The binder covers a surface of the target, a periplasmic or secreted lipoprotein, formed mainly by strands, with adjoining loops and helical residues. Valines, a glycine and a cysteine make a largely nonpolar patch there, bordered by histidine, arginine and other polar side chains. The binder is a nanobody.

Target sequence: MPKLPRIPSKEAIRALERLGFEQVRQTGSHVVMKKSIEGEEIGCVVPLHRELKVGTLSGILKQAQITVEEFIDNL

Starting nanobody: DVQLVESGGGLVQAGGSLRLSCAASGFTFYKYIMYWGRQAPGKGREWVSFIEDENGFQAYASSVKGRFTISRDNAKNTLYLQMNNLKPEDTALYYCAKLDDDDDFDDSGSWGQGTQVTVSS

Here is the predicted structure of the unmutated complex.
């Protein structure tokens, strides 16, 4: 069972971009990201921190519908 | 003082519809991403949907996509959730929240007391 690392938001955003997400806009201290798949749009909100809490990152991946394994493979 | 007051819950048969409202006060509503969460009996809180602004991006948990629609009216400081084709699995306390700079969805301190939705089979 892979464990989520404690990483900066910048690295999480980069991994999500490799998984096909685009930054839509920055709202305050959050970045909204979107991925389109065959007429379906999936989105997540990434808070901008030097280090993301594991729980926060887990919630982002749930919004993004990305498994922990997929995310780690793209770090 | 920040206040979020949910209403519109109730008992409904499976297949039915409900529209939840969240009246917001004590902050500049249009500046914040707003979201709905829910908590089923004996379970942790689950993210349901967020909305960026009136004409902005909207996102949904996979379990509710296609059945629920989030919206907001910034002139009325009100957040809405239209719930169609309700299922017994949707039974939960529904709460709205604003997303603060230091919050994440599982640690947010800025949410209402909730409104109960109960879906019978």
């Amino acid at each position: 069972m892979p464990k989520l690392p404690r990483i900066p938001s910048k690295e999480a955003i980069r991994a999500l971009e490799r998984l096909g997400f685009e930054q839509v806009r920055q709202t305050g201290s959050h970045v909204v990201m979107k991925k389109s798949i065959e007429g379906e749009e999936i989105g997540c909100v990434v808070p901008l921190h030097r280090e993301l809490k594991v729980g926060t990152l887990s919630g982002i991946l749930k919004q993004a519908q990305i498994t922990v394994e997929e995310f780690i493979d793209n770090l | 003082d920040v206040q979020l007051v949910e209403s519109g819950g109730g008992l409904v048969q499976a297949g039915g519809s409900l529209r939840l409202s969240c009246a917001a006060s004590g902050f500049t509503f249009y500046k914040y991403i707003m979201y709905w969460g829910r908590q089923a009996p004996g379970k942790g809180r689950e993210w349901v949907s967020f909305i960026e602004d009136e004409n902005g991006f909207q996102a949904y948990a996979s379990s509710v996509k296609g059945r629920f629609t989030i919206s907001r009216d910034n002139a009325k400081n009100t957040l809405y959730l239209q719930m169609n084709n309700l299922k017994p699995e949707d039974t939960a306390l529904y709460y709205c929240a604003k997303l603060d700079d230091d919050d994440d969805f599982d640690d947010s301190g800025s949410w209402g007391q909730g409104t109960q939705v109960t879906v019978s089979s």

All structures and binding effects described here are inferred by computation, not measured. Numbering runs sequentially along each chain rather than by an antibody scheme. Each step mutates the incumbent, the best design so far.

## Step 1: E52D, L99Y

With E52D and L99Y, the nanobody is expected to be a stronger binder and becomes the incumbent. In CDR2, the shorter D52 keeps the salt bridge to target R25 but no longer packs against it, while binder E54 gains a bridge to that arginine. In CDR3, Y99 retains leucine's contact with target H30 and also reaches V45. The ring plausibly covers more nonpolar surface, although the two mutations are not tested separately.

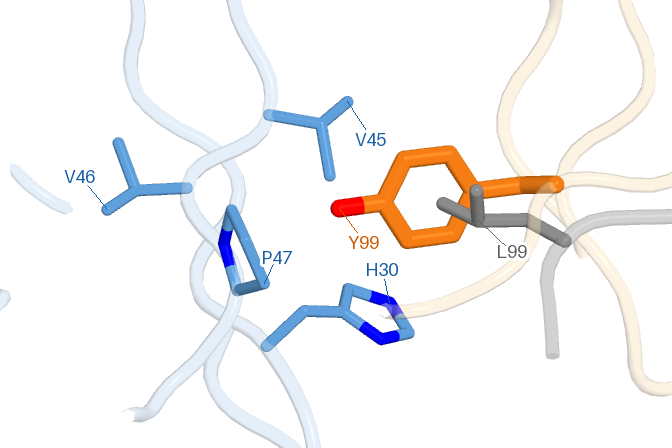
L99Y beside target H30, V45, V46 and P47, with the old side chain gray, the new one orange and target residues blue. Dashes in these pictures mark polar contacts in a single prediction; the text goes by what most predictions agree on, which may be fewer bonds.

## Step 2: Y99G

Y99G is computed to be unfavorable, so tyrosine stays. Glycine gives up the packing against target H30 and V45, and binder E54 loses its bridge to target R25. This single mutation suggests that the tyrosine side chain contributes, though glycine may also loosen the loop.

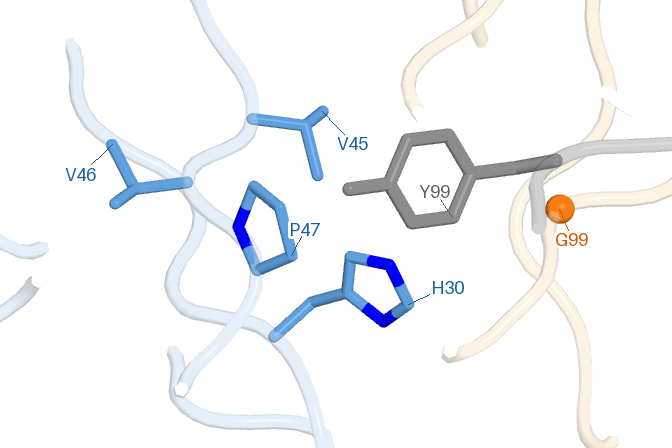
Y99G beside target H30, V45, V46 and P47.

## Step 3: F50M, F57N

The pair F50M and F57N is far inferior by the score and is discarded. In the incumbent's CDR2, F50 lies on target G43, C44 and V45, and F57 on V32, K34, E41 and G43. The variant cannot be placed reliably on the target. Flat rings probably suit the strand backbone exposed at G43 better than flexible methionine or small, polar asparagine.

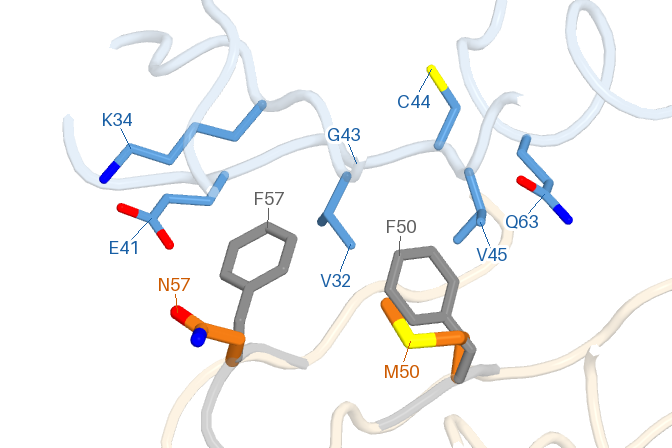
F50M and F57N, overlaid on the incumbent's pose, near target V32, K34, E41, G43, C44 and V45.

## Step 4: I33E, F57K

A much weaker binder is expected from I33E with F57K, and neither is kept. No dependable binding geometry emerges. I33, in CDR1, previously rested on target H30 and V45, so both mutations put charges where hydrophobic side chains were packed. The cost of stripping water from those charges is a likely explanation.

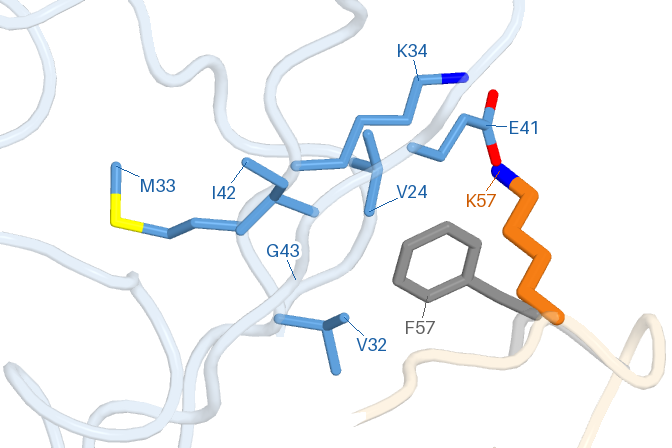
F57K, overlaid on the incumbent's pose, near target V32, K34, E41 and G43.

## Step 5: F50L, D53Y

Together, F50L and D53Y are computed to be strongly unfavorable, and the incumbent stands. They remove the ring lying on target G43, C44 and V45 and a carboxylate paired with target R25. The variant's placement is uncertain, and either mutation could be responsible.

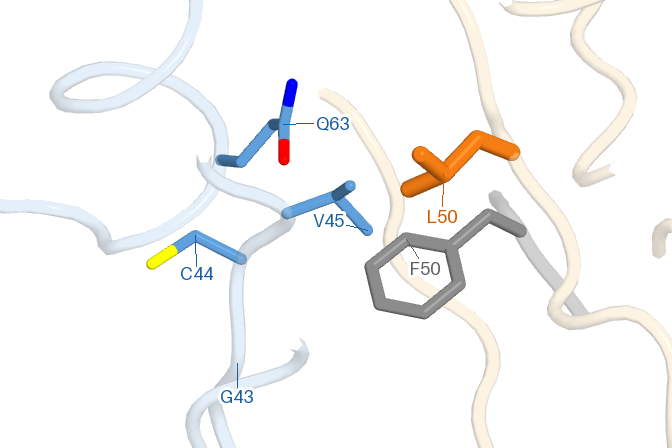
F50L beside target G43, C44, V45 and Q63.

## Step 6: D53P, N55T, D103E

The combination of D53P, N55T and D103E is superior by the score, and all three carry forward. In CDR2, P53 and E54 make no salt bridges to target R25, where D53 and E54 did before. In exchange, T55 packs against target V24 and R25, whereas asparagine only grazed R25, and binder D52 also packs against the arginine. In CDR3, position 103 loses a marginal contact with target T56. Closer packing and a stiffer CDR2 may outweigh the lost charge pairs.

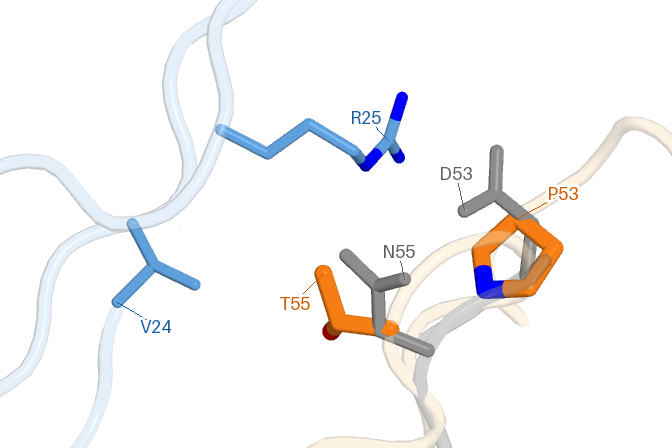
D53P and N55T beside target V24 and R25.

## Step 7: F50L, Y99F, D102R

The variant carrying F50L, Y99F and D102R is expected to be a far weaker binder and is dropped. It loses the ring at 50, the hydroxyl of the tyrosine on target H30 and V45, and an acid near target H49, and it has no trustworthy modelled position. F50L is shared with step 5, which casts suspicion on it without isolating it.

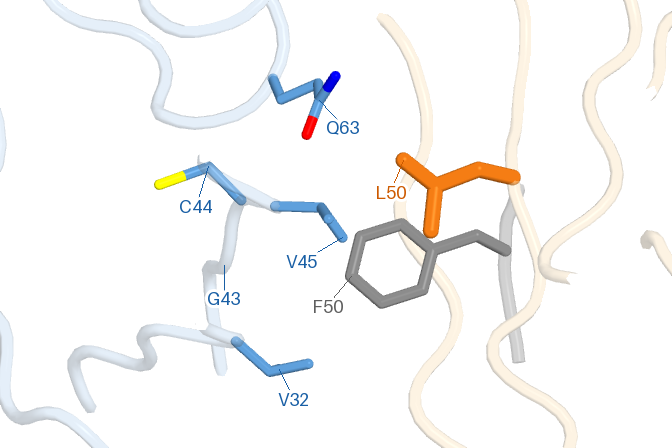
F50L beside target V32, G43, C44, V45 and Q63.

## Step 8: I33Q, D52Q, E54D

Combining I33Q, D52Q and E54D is computed to be highly unfavorable, leaving the incumbent in place. The new contacts cannot be assigned with confidence. Glutamine brings a polar group to the position facing target H30 and V45, while the CDR2 mutations neutralize one partner of target R25 and shorten another. Any of these could contribute.

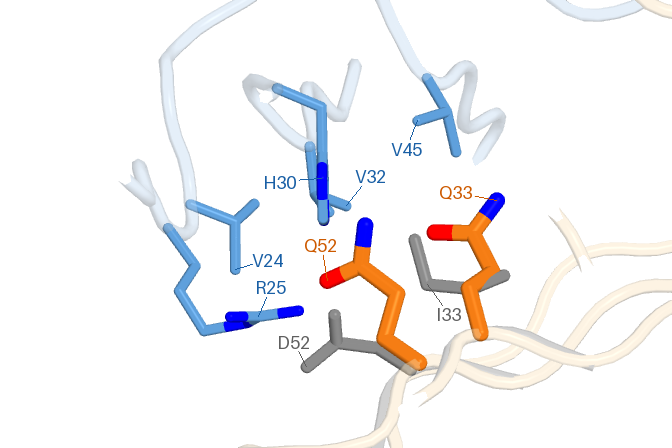
I33Q and D52Q, overlaid on the incumbent's pose, near target V24, R25, H30, V32 and V45.

## Step 9: G109L

G109L alone is computed to be favorable and gives the new incumbent. Neither glycine nor leucine at this CDR3 position makes lasting contact with the target. Elsewhere, binder Y35 gains packing against target Q63, binder F50 loses contact with target V32, and binder D101 loses a backbone hydrogen bond to target H49. The benefit is presumably indirect, perhaps through the shape of CDR3.

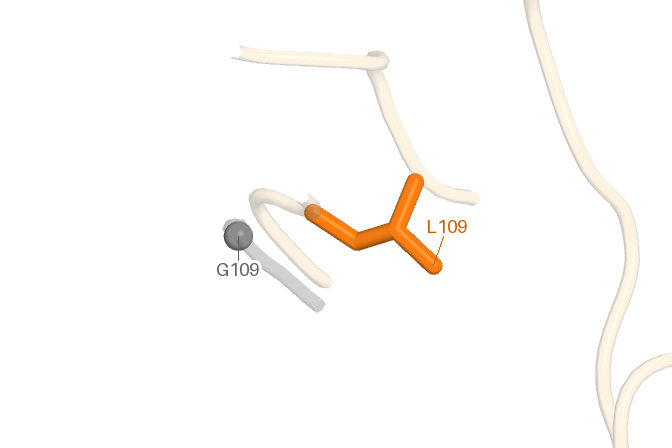
G109L, with no target residue near enough to be drawn.

## Step 10: I33T, P53G

I33T with P53G is inferior by the score and is not adopted. T33 hydrogen-bonds to target H30 and still packs against it, but lacks isoleucine's contact with V45. G53, like proline, only brushes target R25, which gains polar contacts from binder K31 and E54. These additions apparently do not repay lost nonpolar packing or greater loop flexibility.

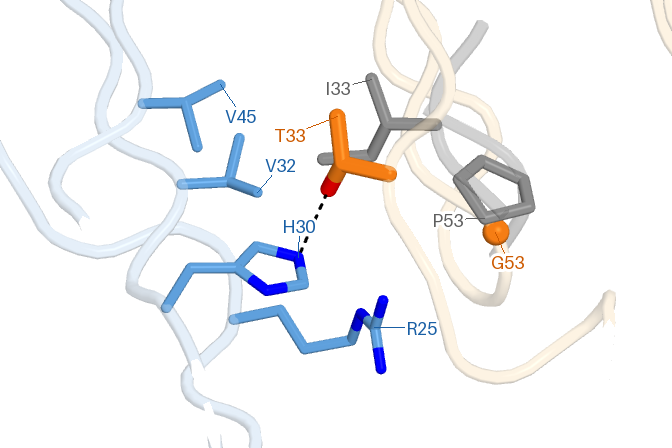
I33T and P53G beside target R25, H30, V32 and V45.

## Step 11: Y99V, D101N

Introducing Y99V and D101N is expected to give a much weaker binder, so the incumbent remains. N101 keeps the packing on target S29 and adds a hydrogen bond. V99 still meets target H30 but falls short of V45, and binder I33 loses its contact with H30. The smaller side chain at 99 is the likelier cause, consistent with step 2.

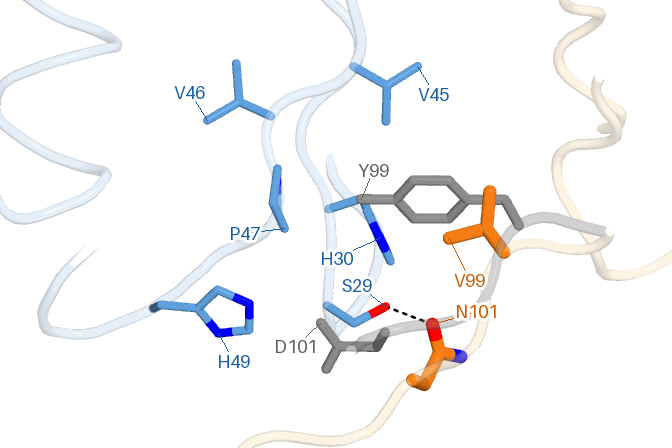
Y99V and D101N beside target S29, H30, V45, P47 and H49.

## Step 12: P53K, D101Y, F105T

As a set, P53K, D101Y and F105T are computed to be unfavorable and are set aside. K53 packs against target R25 but brings like charges together. Y101 contacts target P47 in place of S29, and position 105 trades a faint contact with target T56 for one with target K53. Binder K65 also loses its salt bridge to target E40. Repulsion at R25 is one possible cause among several.

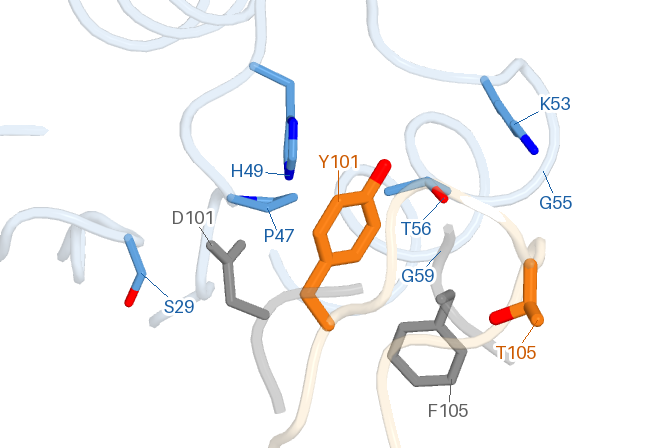
D101Y and F105T beside target S29, P47, H49, K53 and T56.

## Step 13: P53D

The reversion P53D is inferior by the score, and proline is retained. Binder D53 and E54 both regain salt bridges to target R25, while binder A59 loses its packing on target G43. More charge pairs therefore need not improve a design. Proline, which hardly contacts the target, may instead help by shaping CDR2.

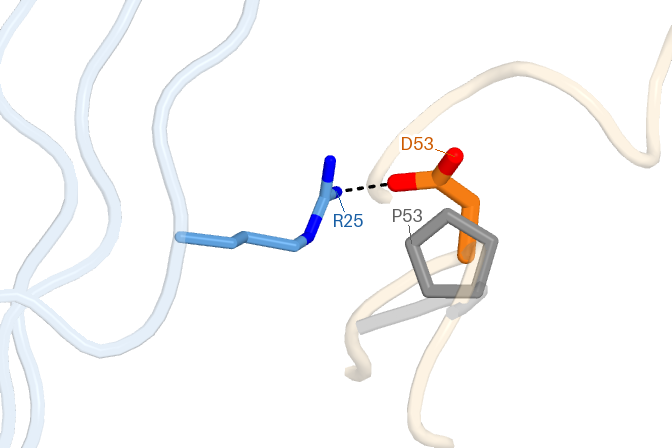
P53D beside target R25.

## Step 14: Y30S, K31D

Y30S and K31D are computed to be roughly neutral, and the incumbent is kept. Neither CDR1 position engages the target steadily before or after mutation, which fits this tolerance.

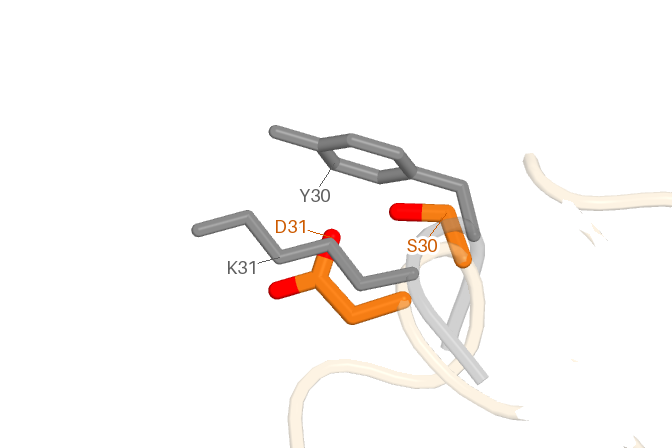
Y30S and K31D, with no target residue within drawing range.

## Step 15: Y30S, Y99P, E103D

By the score, the design with Y30S, Y99P and E103D is far inferior, and it goes no further. P99 keeps contact with target H30 but loses V45. Binder I33 parts from target H30, and binder Y35 from target Q63. Since binder positions 30 and 103 have little or no target contact, replacing the tyrosine with backbone-constraining proline is the probable cause.

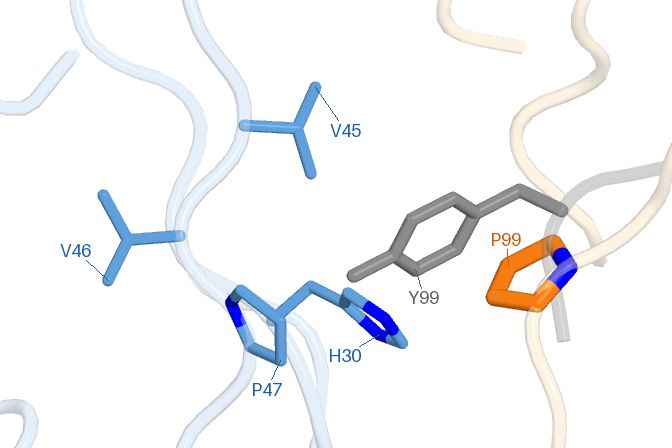
Y99P beside target H30, V45, V46 and P47.

## Step 16: E54D, E103H, D104Y

With E54D, E103H and D104Y, the nanobody is expected to be a weaker binder, and the incumbent holds. D54 adds a salt bridge to target R25, H103 loses glancing contacts with target H49 and K53, and Y104 packs against target T56. Binder Y35 loses its packing on target Q63, but other contacts are gained, so the contacts do not clearly explain the result.

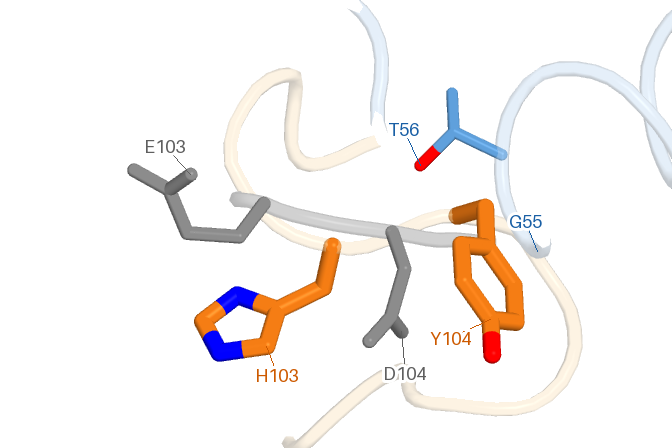
E103H and D104Y near target G55 and T56, with the incumbent overlaid on the new pose.

## The resulting design

The best design carries E52D, D53P, N55T, L99Y, D103E and G109L. It is expected to be a much stronger binder than the starting nanobody, and its interface is predicted with moderate confidence.

Final nanobody: DVQLVESGGGLVQAGGSLRLSCAASGFTFYKYIMYWGRQAPGKGREWVSFIDPETGFQAYASSVKGRFTISRDNAKNTLYLQMNNLKPEDTALYYCAKYDDDEDFDDSLSWGQGTQVTVSS

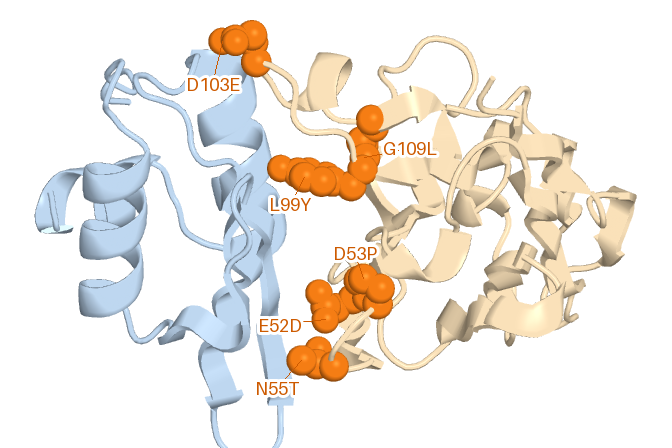
The whole final complex, with the target pale blue, the binder pale orange and side chains that differ from the start as orange spheres.

The predictions favor a hydrophobic, largely aromatic core: binder F50 and F57 along the target strand around G43, and binder I33 and Y99 over target H30 and V45. Of these, only Y99 is tested alone. Around the core, binder D52 pairs with target R25, binder K65 with target E40, and binder Y35 and W47 meet target Q63. Proline at binder position 53 and leucine at 109 are also favored, probably for their effects on loop shape.

The predictions disfavor variants that put small residues at binder position 99, polar ones at 33, or nonaromatic ones at 50 and 57. They also argue against adding salt bridges or hydrogen bonds at the expense of packing on the target's strands.